The target is a DNA primase from a termite gut metagenome, possibly just one domain of it: MNIAQAKNIPLADYLQSIGITPCKKQGNNLWYYSPFRTETEASFKVNLVRNQWFDFGMGKGGNMLDFVMEQQGIEDISHALQILSGKVARISPVNSFSFRRQHLRD

The starting design was a 91-residue minibinder: GDEEEDEELERELEEIIKEFRKKNGYSEEIEEFIKDFKKYFKRKLKKMKKLRKKGELSKKERRKFRKQMRKPIRRFIKQLEKIQKENQKNQ

The two are predicted to dock like this:
Amino acid sequence: MNIAQAKNIPLADYLQSIGITPCKKQGNNLWYYSPFRTETEASFKVNLVRNQWFDFGMGKGGNMLDFVMEQQGIEDISHALQILSGKVARISPVNSFSFRRQHLRD
Amino acid sequence: GDEEEDEELERELEEIIKEFRKKNGYSEEIEEFIKDFKKYFKRKLKKMKKLRKKGELSKKERRKFRKQMRKPIRRFIKQLEKIQKENQKNQ
């Protein structure tokens, strides 16, 4: 998995896959209790259009890679990519070969 | 006093937002993000005001709180700038 692929993973889908659900939806934004700290008010926001998060309590935000690095306490993008690859990437892409005669999947 | 210092924090936030708008113009997404931060900021300040009325905060704790409120303001503005730059690159 490369950086561009990682950034295109929907944050809301990733969060749901690890058991984190939003408190409410407000326009294009989902609000959560922060995954990074204990709080009594939802101050972690995911913008569905930009696919970015911002934690108002921490004053930090970013894309999917920034989320994984903050969650895991790491600064290495390659390490974050490996973690994401292990959690989300199981489906082999259908390559051009599958369109050759019958439009069949592998 | 404390009330005047709270008003100074609020004025500082408004001035920073005003300068950002002047430099970058209007964006509905940016305005929504500003609205969300202002709501968060007001809730935090309201909590602090309640604790001060109860006499539960020392002078040192009040000073620490004001420092803690300025740091999120700067990070919020940096995030707005990041959003604006990404909008320009997608054109």
């Amino acid at each position: 998995m490369n950086i561009a692929q990682a950034k295109n993973i929907p944050l809301a889908d990733y969060l749901q896959s690890i058991g984190i659900t939003p408190c409410k939806k407000q326009g294009n934004n989902l609000w959560y209790y922060s995954p990074f700290r204990t709080e009594t008010e939802a101050s972690f926001k995911v913008n569905l259009v930009r696919n970015q998060w911002f934690d108002f309590g921490m004053g930090k935000g970013g894309n999917m890679l920034d989320f994984v690095m903050e969650q895991q306490g790491i600064e290495d993008i390659s390490h974050a990519l490996q973690i994401l690859s292990g959690k989300v990437a199981r489906i082999s892409p259908v390559n051009s070969f599958s369109f050759r005669r019958q439009h069949l999947r592998d | 006093g404390d009330e005047e210092e709270d008003e100074e924090l609020e004025r500082e936030l408004e001035e920073i937002i005003k300068e950002f708008r002047k430099k970058n113009g209007y964006s509905e997404e940016i305005e929504e993000f500003i609205k969300d931060f202002k709501k968060y900021f007001k809730r935090k300040l309201k909590k602090m005001k309640k604790l001060r009325k109860k006499g539960e905060l020392s002078k040192k704790e009040r000073r620490k709180f004001r420092k803690q409120m300025r740091k999120p303001i700067r990070r919020f503005i940096k995030q707005l700038e990041k959003i604006q730059k990404e909008n320009q690159k997608n054109q």

The site lay mostly on the target's strands and loops, where Trp31, Phe54 and Phe56 sat beside a glycine-rich stretch from Gly57 to Gly62, with Lys45 and Arg50 supplying positive charge. The binder met it with its second and third helices. All structures and effects on binding were computed, not measured.

The first mutant combined Asp36Tyr and Asn87Trp, and the predicted effect was much weaker binding. The binder's Asp36, in helix 2, had rested against target Trp31 and Phe56 and formed a salt bridge with Lys45, while Asn87, in helix 3, only grazed target Arg50. The mutant could not be placed reliably. Lost charge pairing or added bulk might have been responsible.

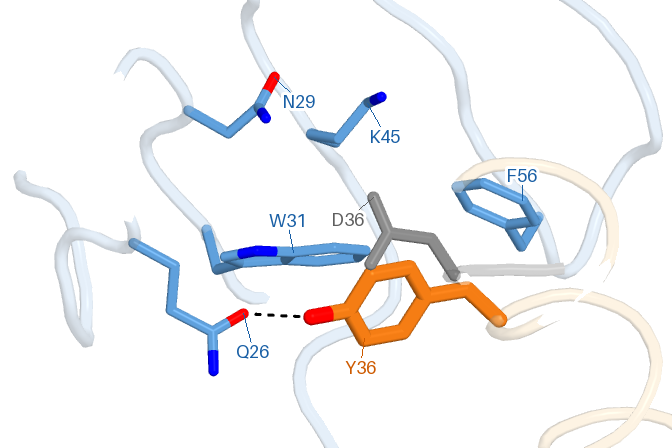
Asp36Tyr near target Trp31, Lys45 and Phe56, with the old side chain in gray, the new one in orange and target residues in blue. Here and below, any dashes link polar atoms that lie close in one sampled model; only those that persist from model to model count as bonds in the text.

Carrying Glu32Lys and Glu86Arg, the binder was predicted to attach less firmly. Its Glu32 had hydrogen-bonded to target Asn29, and its Glu86 had paired with target Arg50 and hydrogen-bonded to Gln52. No dependable complex emerged, plausibly because both reversals brought positive charge toward a face that already had plenty.

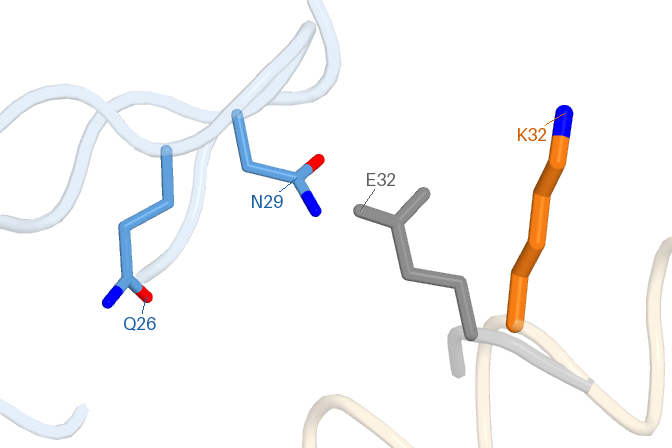
Glu32Lys beside target Gln26 and Asn29.

With Asp36Leu and Tyr40Phe engineered in, the target was expected to find the binder a tighter partner. Leu36 gave up the salt bridge to target Lys45 but stayed against Trp31 and Phe56. Phe40, a turn along helix 2, kept the tyrosine's contacts with target Ser43 and Phe56, left Gly57 and reached Trp31 and Ala42. The binder shifted, bringing its Arg43 against target Glu41 and its Phe76 against target Phe54. More hydrophobic side chains probably suited this aromatic patch, though neither change was tried alone. This became the current lead.

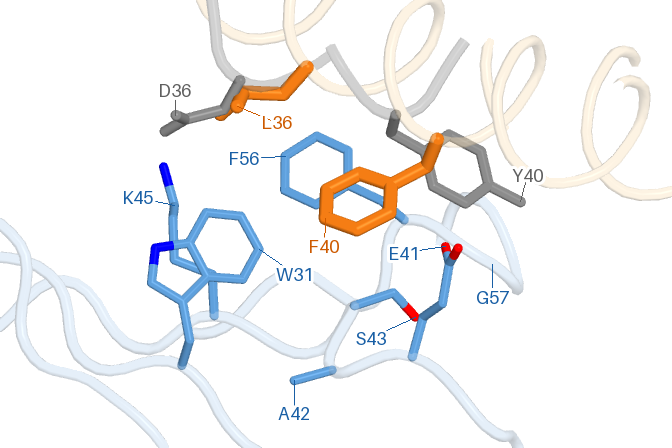
Asp36Leu and Tyr40Phe among target Trp31, Ala42, Ser43, Lys45 and Phe56.

The computed effect of Phe76Gln was a large loss of affinity. The binder's Phe76, in helix 3, had lain against target Phe54, and with glutamine there the complex was poorly defined. A flexible polar amide was presumably no substitute for a ring against an aromatic surface.

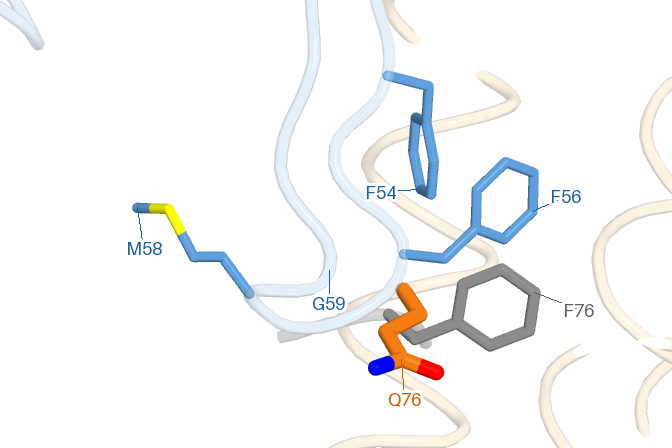
Phe76Gln near target Phe54, Phe56 and Met58.

Carrying Phe40Trp, the binder was modelled as attaching far less firmly. Its Phe40 had nestled among target Trp31, Ala42, Ser43 and Phe56, and the mutant found no convincing placement. The larger indole may not have fitted as the current lead sat on the target.

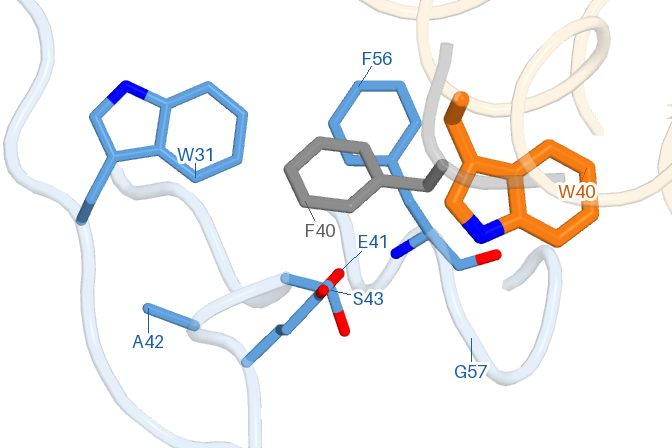
Phe40Trp near target Trp31, Ala42, Ser43 and Phe56.

Phe40Met with Arg75Leu made the binder a much looser predicted partner. One change took the ring away from target Trp31 and Phe56, and the other shortened a helix 3 side chain that had run along target Gly59 and Lys60. Without a reliable model of the mutant, I could not apportion the loss.

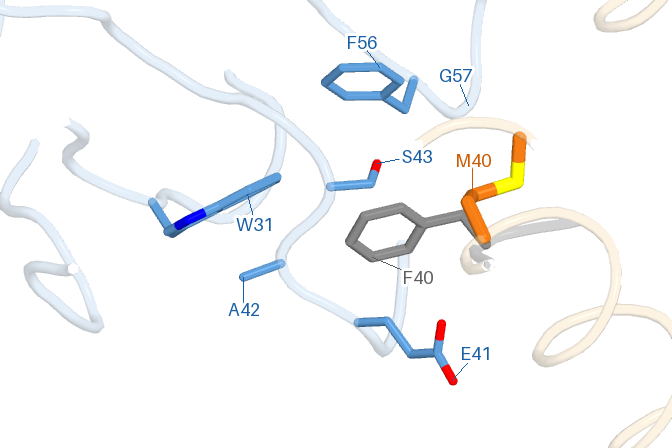
Phe40Met near target Trp31, Ser43 and Phe56, with the mutant laid onto the earlier design's pose.

Next came Phe40Tyr with Lys47Glu, whose expected effect was far weaker binding. The binder's Lys47, in helix 2, had hydrogen-bonded to target Thr40 and formed a salt bridge with Glu41. The mutant's position was uncertain, but tyrosine had been accommodated at 40 in the starting design, so I suspected the charge reversal, which would set one glutamate against another.

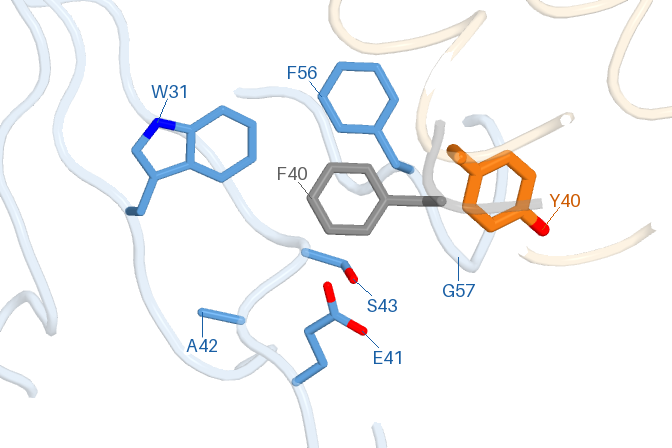
Phe40Tyr near target Trp31, Glu41, Ser43 and Phe56.

Carrying Arg75His and Phe76Trp, the binder was expected to hold on much less firmly. These helix 3 neighbours had lain against target Gly59 and Lys60, and against Phe54, respectively. No trustworthy arrangement replaced those contacts. Two new ring shapes side by side may have been hard to seat so close to the target's backbone.

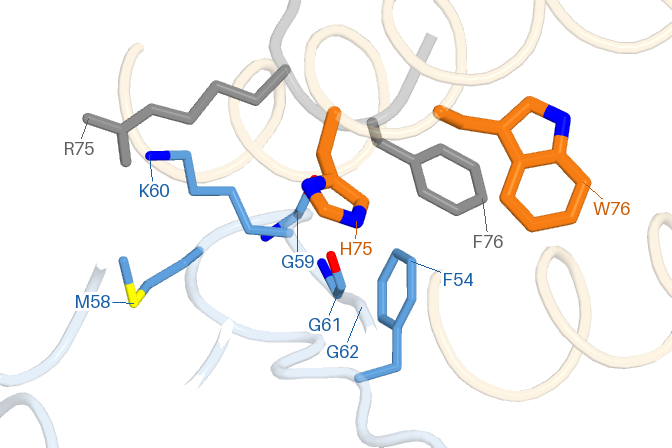
Arg75His and Phe76Trp near target Phe54, Gly59 and Lys60, with the mutant laid onto the earlier design's pose.

Engineering in Phe37Met and Phe40Trp gave a far looser partner by prediction. Both binder phenylalanines had touched target Phe56, and the mutant had no well-defined binding mode. Tryptophan alone had already fared badly in this background, so the result said little about methionine except that it offered no rescue.

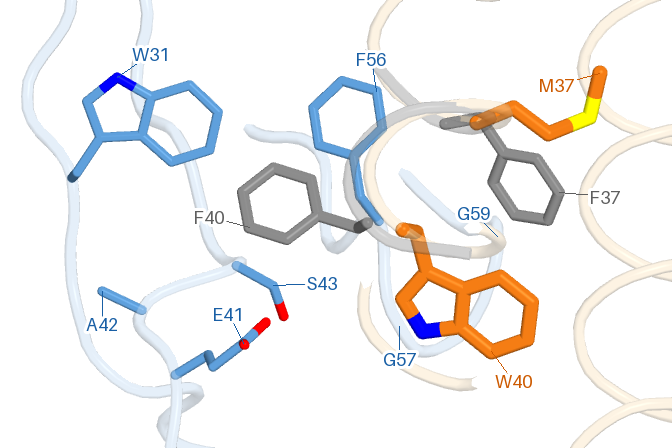
Phe37Met and Phe40Trp around target Trp31, Phe56 and Gly59, with the mutant laid onto the earlier design's pose.

The predicted effect of Lys49Arg with Gln79Asn was stronger binding. Binder position 49, in helix 2, made no lasting contact with the target before or after. In helix 3, Gln79 had simply leaned on target Phe54; Asn79 kept that contact, added Lys60 and hydrogen-bonded to the backbone of Gly59 and Gly61. Glycines leave backbone accessible, and the shorter amide seemed well placed to use it. That was the probable source of the gain, although the changes were not separated. Both were carried forward.

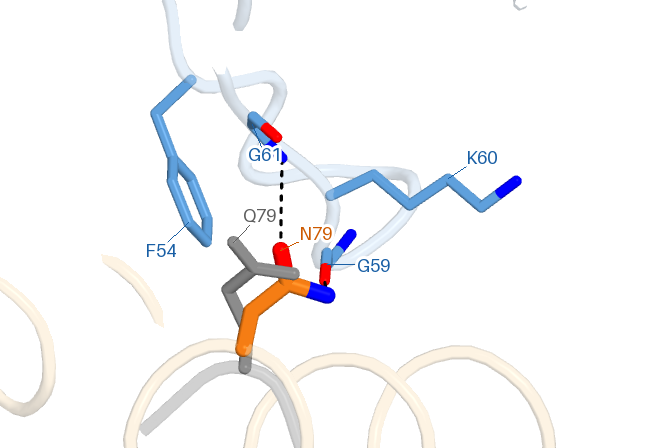
Gln79Asn beside target Phe54, Gly59, Lys60 and Gly61.

Carrying Pro72Phe and Arg75Ile, the binder was computed to attach far less firmly. In helix 3, Pro72 had touched target Met58, while Arg75 lay along Gly59 and Lys60, close to the lysine's like charge. Removing that repulsion might have helped, yet the complex could not be modelled with confidence. Bulky hydrophobic groups may have suited this exposed backbone poorly.

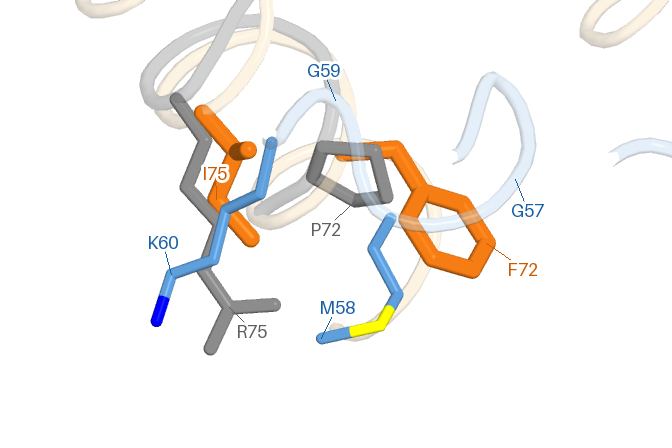
Pro72Phe and Arg75Ile near target Met58, Gly59 and Lys60, with the mutant laid onto the earlier design's pose.

With Arg75Tyr and Asn79Asp, the target was expected to find the binder a much looser partner, and no clear placement emerged. Aspartate has asparagine's shape but cannot donate a hydrogen bond, which may have mattered at the backbone of target Gly59 and Gly61. The tyrosine also put a rigid ring where arginine had followed target Gly59 and Lys60.

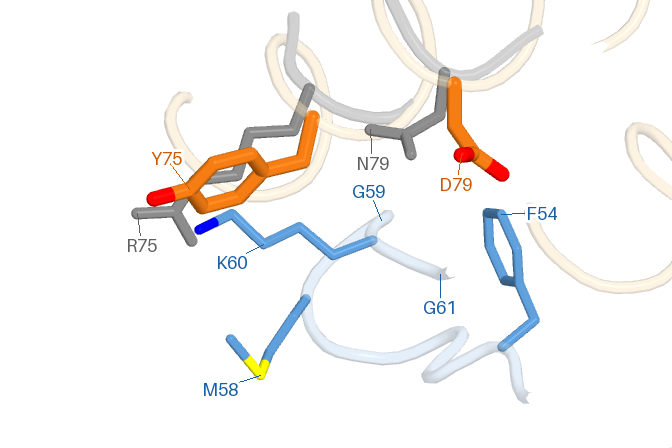
Arg75Tyr and Asn79Asp near target Phe54, Gly59, Lys60 and Gly61, with the mutant laid onto the earlier design's pose.

The modelled effect of Leu36Asp with Asn79Glu was weaker binding. Asp36 recovered its salt bridge with target Lys45, but Glu79 touched only Phe54, losing Lys60 and the backbone hydrogen bonds. The binder shifted: its Phe40 left target Trp31 for Gly57, its Glu32 bonded to target Asn29 and its Arg75 to the Met58 backbone. The recovered polar contacts apparently did not make up for the losses.

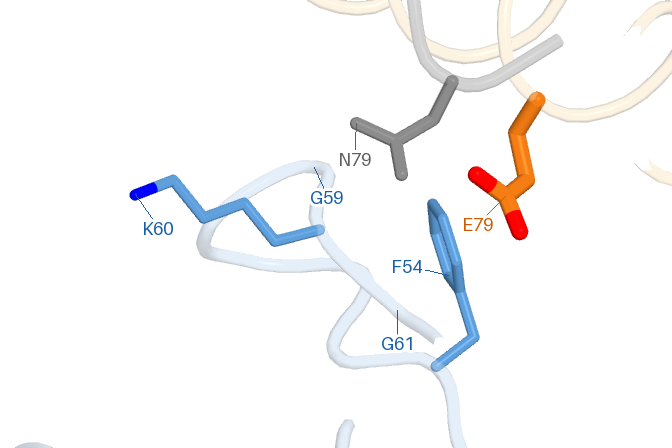
Asn79Glu beside target Phe54, Gly59, Lys60 and Gly61.

Carrying Pro72Asn alone, the binder was predicted to attach more firmly. Asn72 kept proline's contact with target Met58 and added a hydrogen bond to the Gly57 backbone. The binder's Arg75 now bonded to the Met58 backbone and no longer sat near the charge of Lys60, and its Phe37 reached target Gly59, although its Lys44 came close to target Arg37. Again a short amide appeared to suit the glycine-rich stretch. This mutant became the current lead.

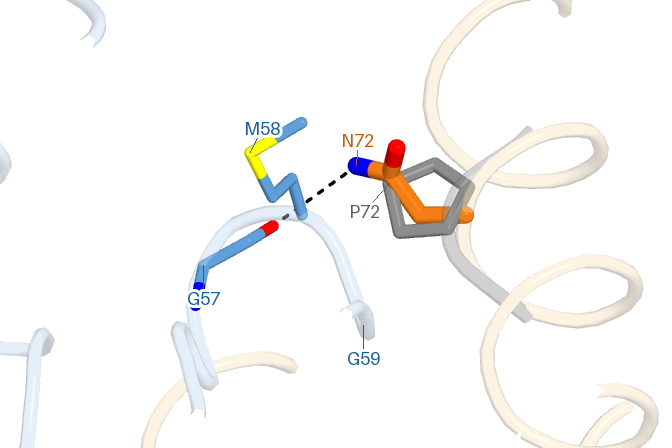
Pro72Asn beside target Gly57, Met58 and Gly59.

With Arg75Gly and Lys89Ala engineered in, the target was expected to find an essentially unchanged partner. Binder position 89, in helix 3, had no stable contact either way. Gly75 lost arginine's hold on target Met58 and Lys60 and only brushed Phe54 and Gly59. The binder's Phe40 lost target Trp31 and Ala42, and its Phe37 lost Gly59, but its Phe33 and Leu36 gained target Lys45 and its Glu29 settled against Arg50. Arg75 thus looked dispensable here, suggesting that the earlier losses involving it came from the replacement side chains or the accompanying changes. The current lead was retained.

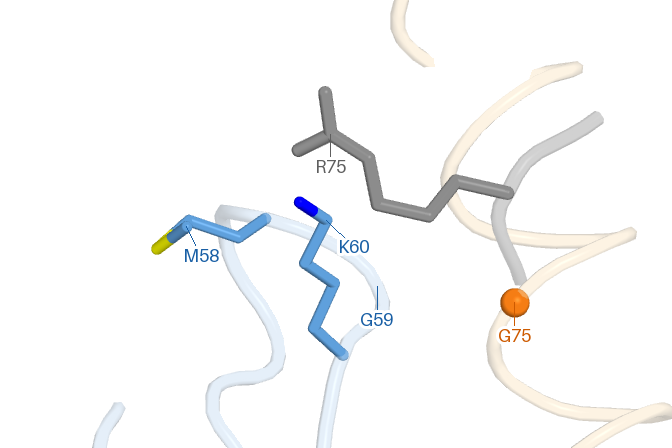
Arg75Gly beside target Met58, Gly59 and Lys60.

The computed effect of Phe33Glu with Phe40Trp was stronger binding. The binder's Phe33, in helix 2, had lain against target Phe54 and Phe56; Glu33 instead formed a salt bridge with Lys45 and a hydrogen bond with Asn47. Trp40 left target Trp31 and Ala42, stayed against Ser43 and Phe56, hydrogen-bonded to Ser43 and reached Gly57. The binder moved, bringing its Leu36 against target Gln26 and Asn29, while its Asn72 lost the bond to Gly57. Tryptophan had been poorly tolerated earlier, so the new seating may have made room for it, though positions 49, 72 and 79 had also changed since then. Both changes were kept.

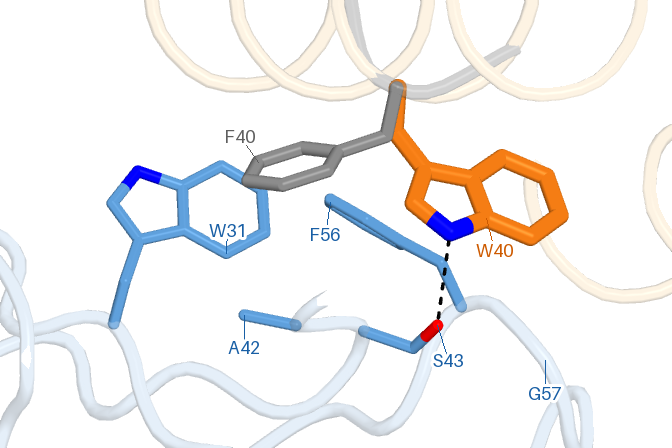
Phe40Trp near target Trp31, Ser43, Phe56 and Gly57, with the old binder laid onto the new pose.

That mutant was the best overall, with a confidently modelled interface and far stronger predicted binding than the start. It carried Phe33Glu, Asp36Leu, Tyr40Trp, Lys49Arg, Pro72Asn and Gln79Asn: GDEEEDEELERELEEIIKEFRKKNGYSEEIEEEIKLFKKWFKRKLKKMRKLRKKGELSKKERRKFRKQMRKNIRRFIKNLEKIQKENQKNQ

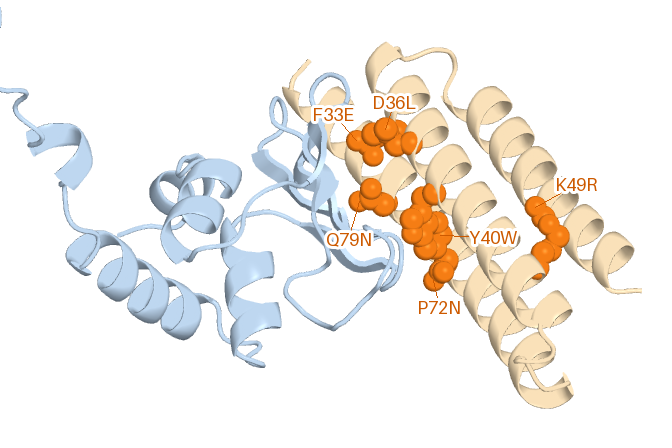
The final complex, with the target in pale blue, the binder in pale orange and side chains that differ from the start as orange spheres.

For this target, the predictions favored a hydrophobic centre over Trp31 and Phe56, made from binder Leu36, Phe37, Phe76 and an aromatic residue at 40. Phenylalanine served at 40, whereas tryptophan helped only in the later background that included Glu33. Around that centre they favored complementary charges: binder Glu33 facing target Lys45, Glu29 and Glu86 facing target Arg50, and binder Arg43 and Lys47 facing target Glu41. Asparagines at binder 72 and 79 were favored beside the glycine-rich stretch, although their backbone hydrogen bonds did not persist in the final model. The changes to avoid, mostly judged from paired changes, were charge reversals at binder 32, 47 and 86, acids at 79, glutamine at 76, and rings or bulky hydrophobic groups at 72 and 75.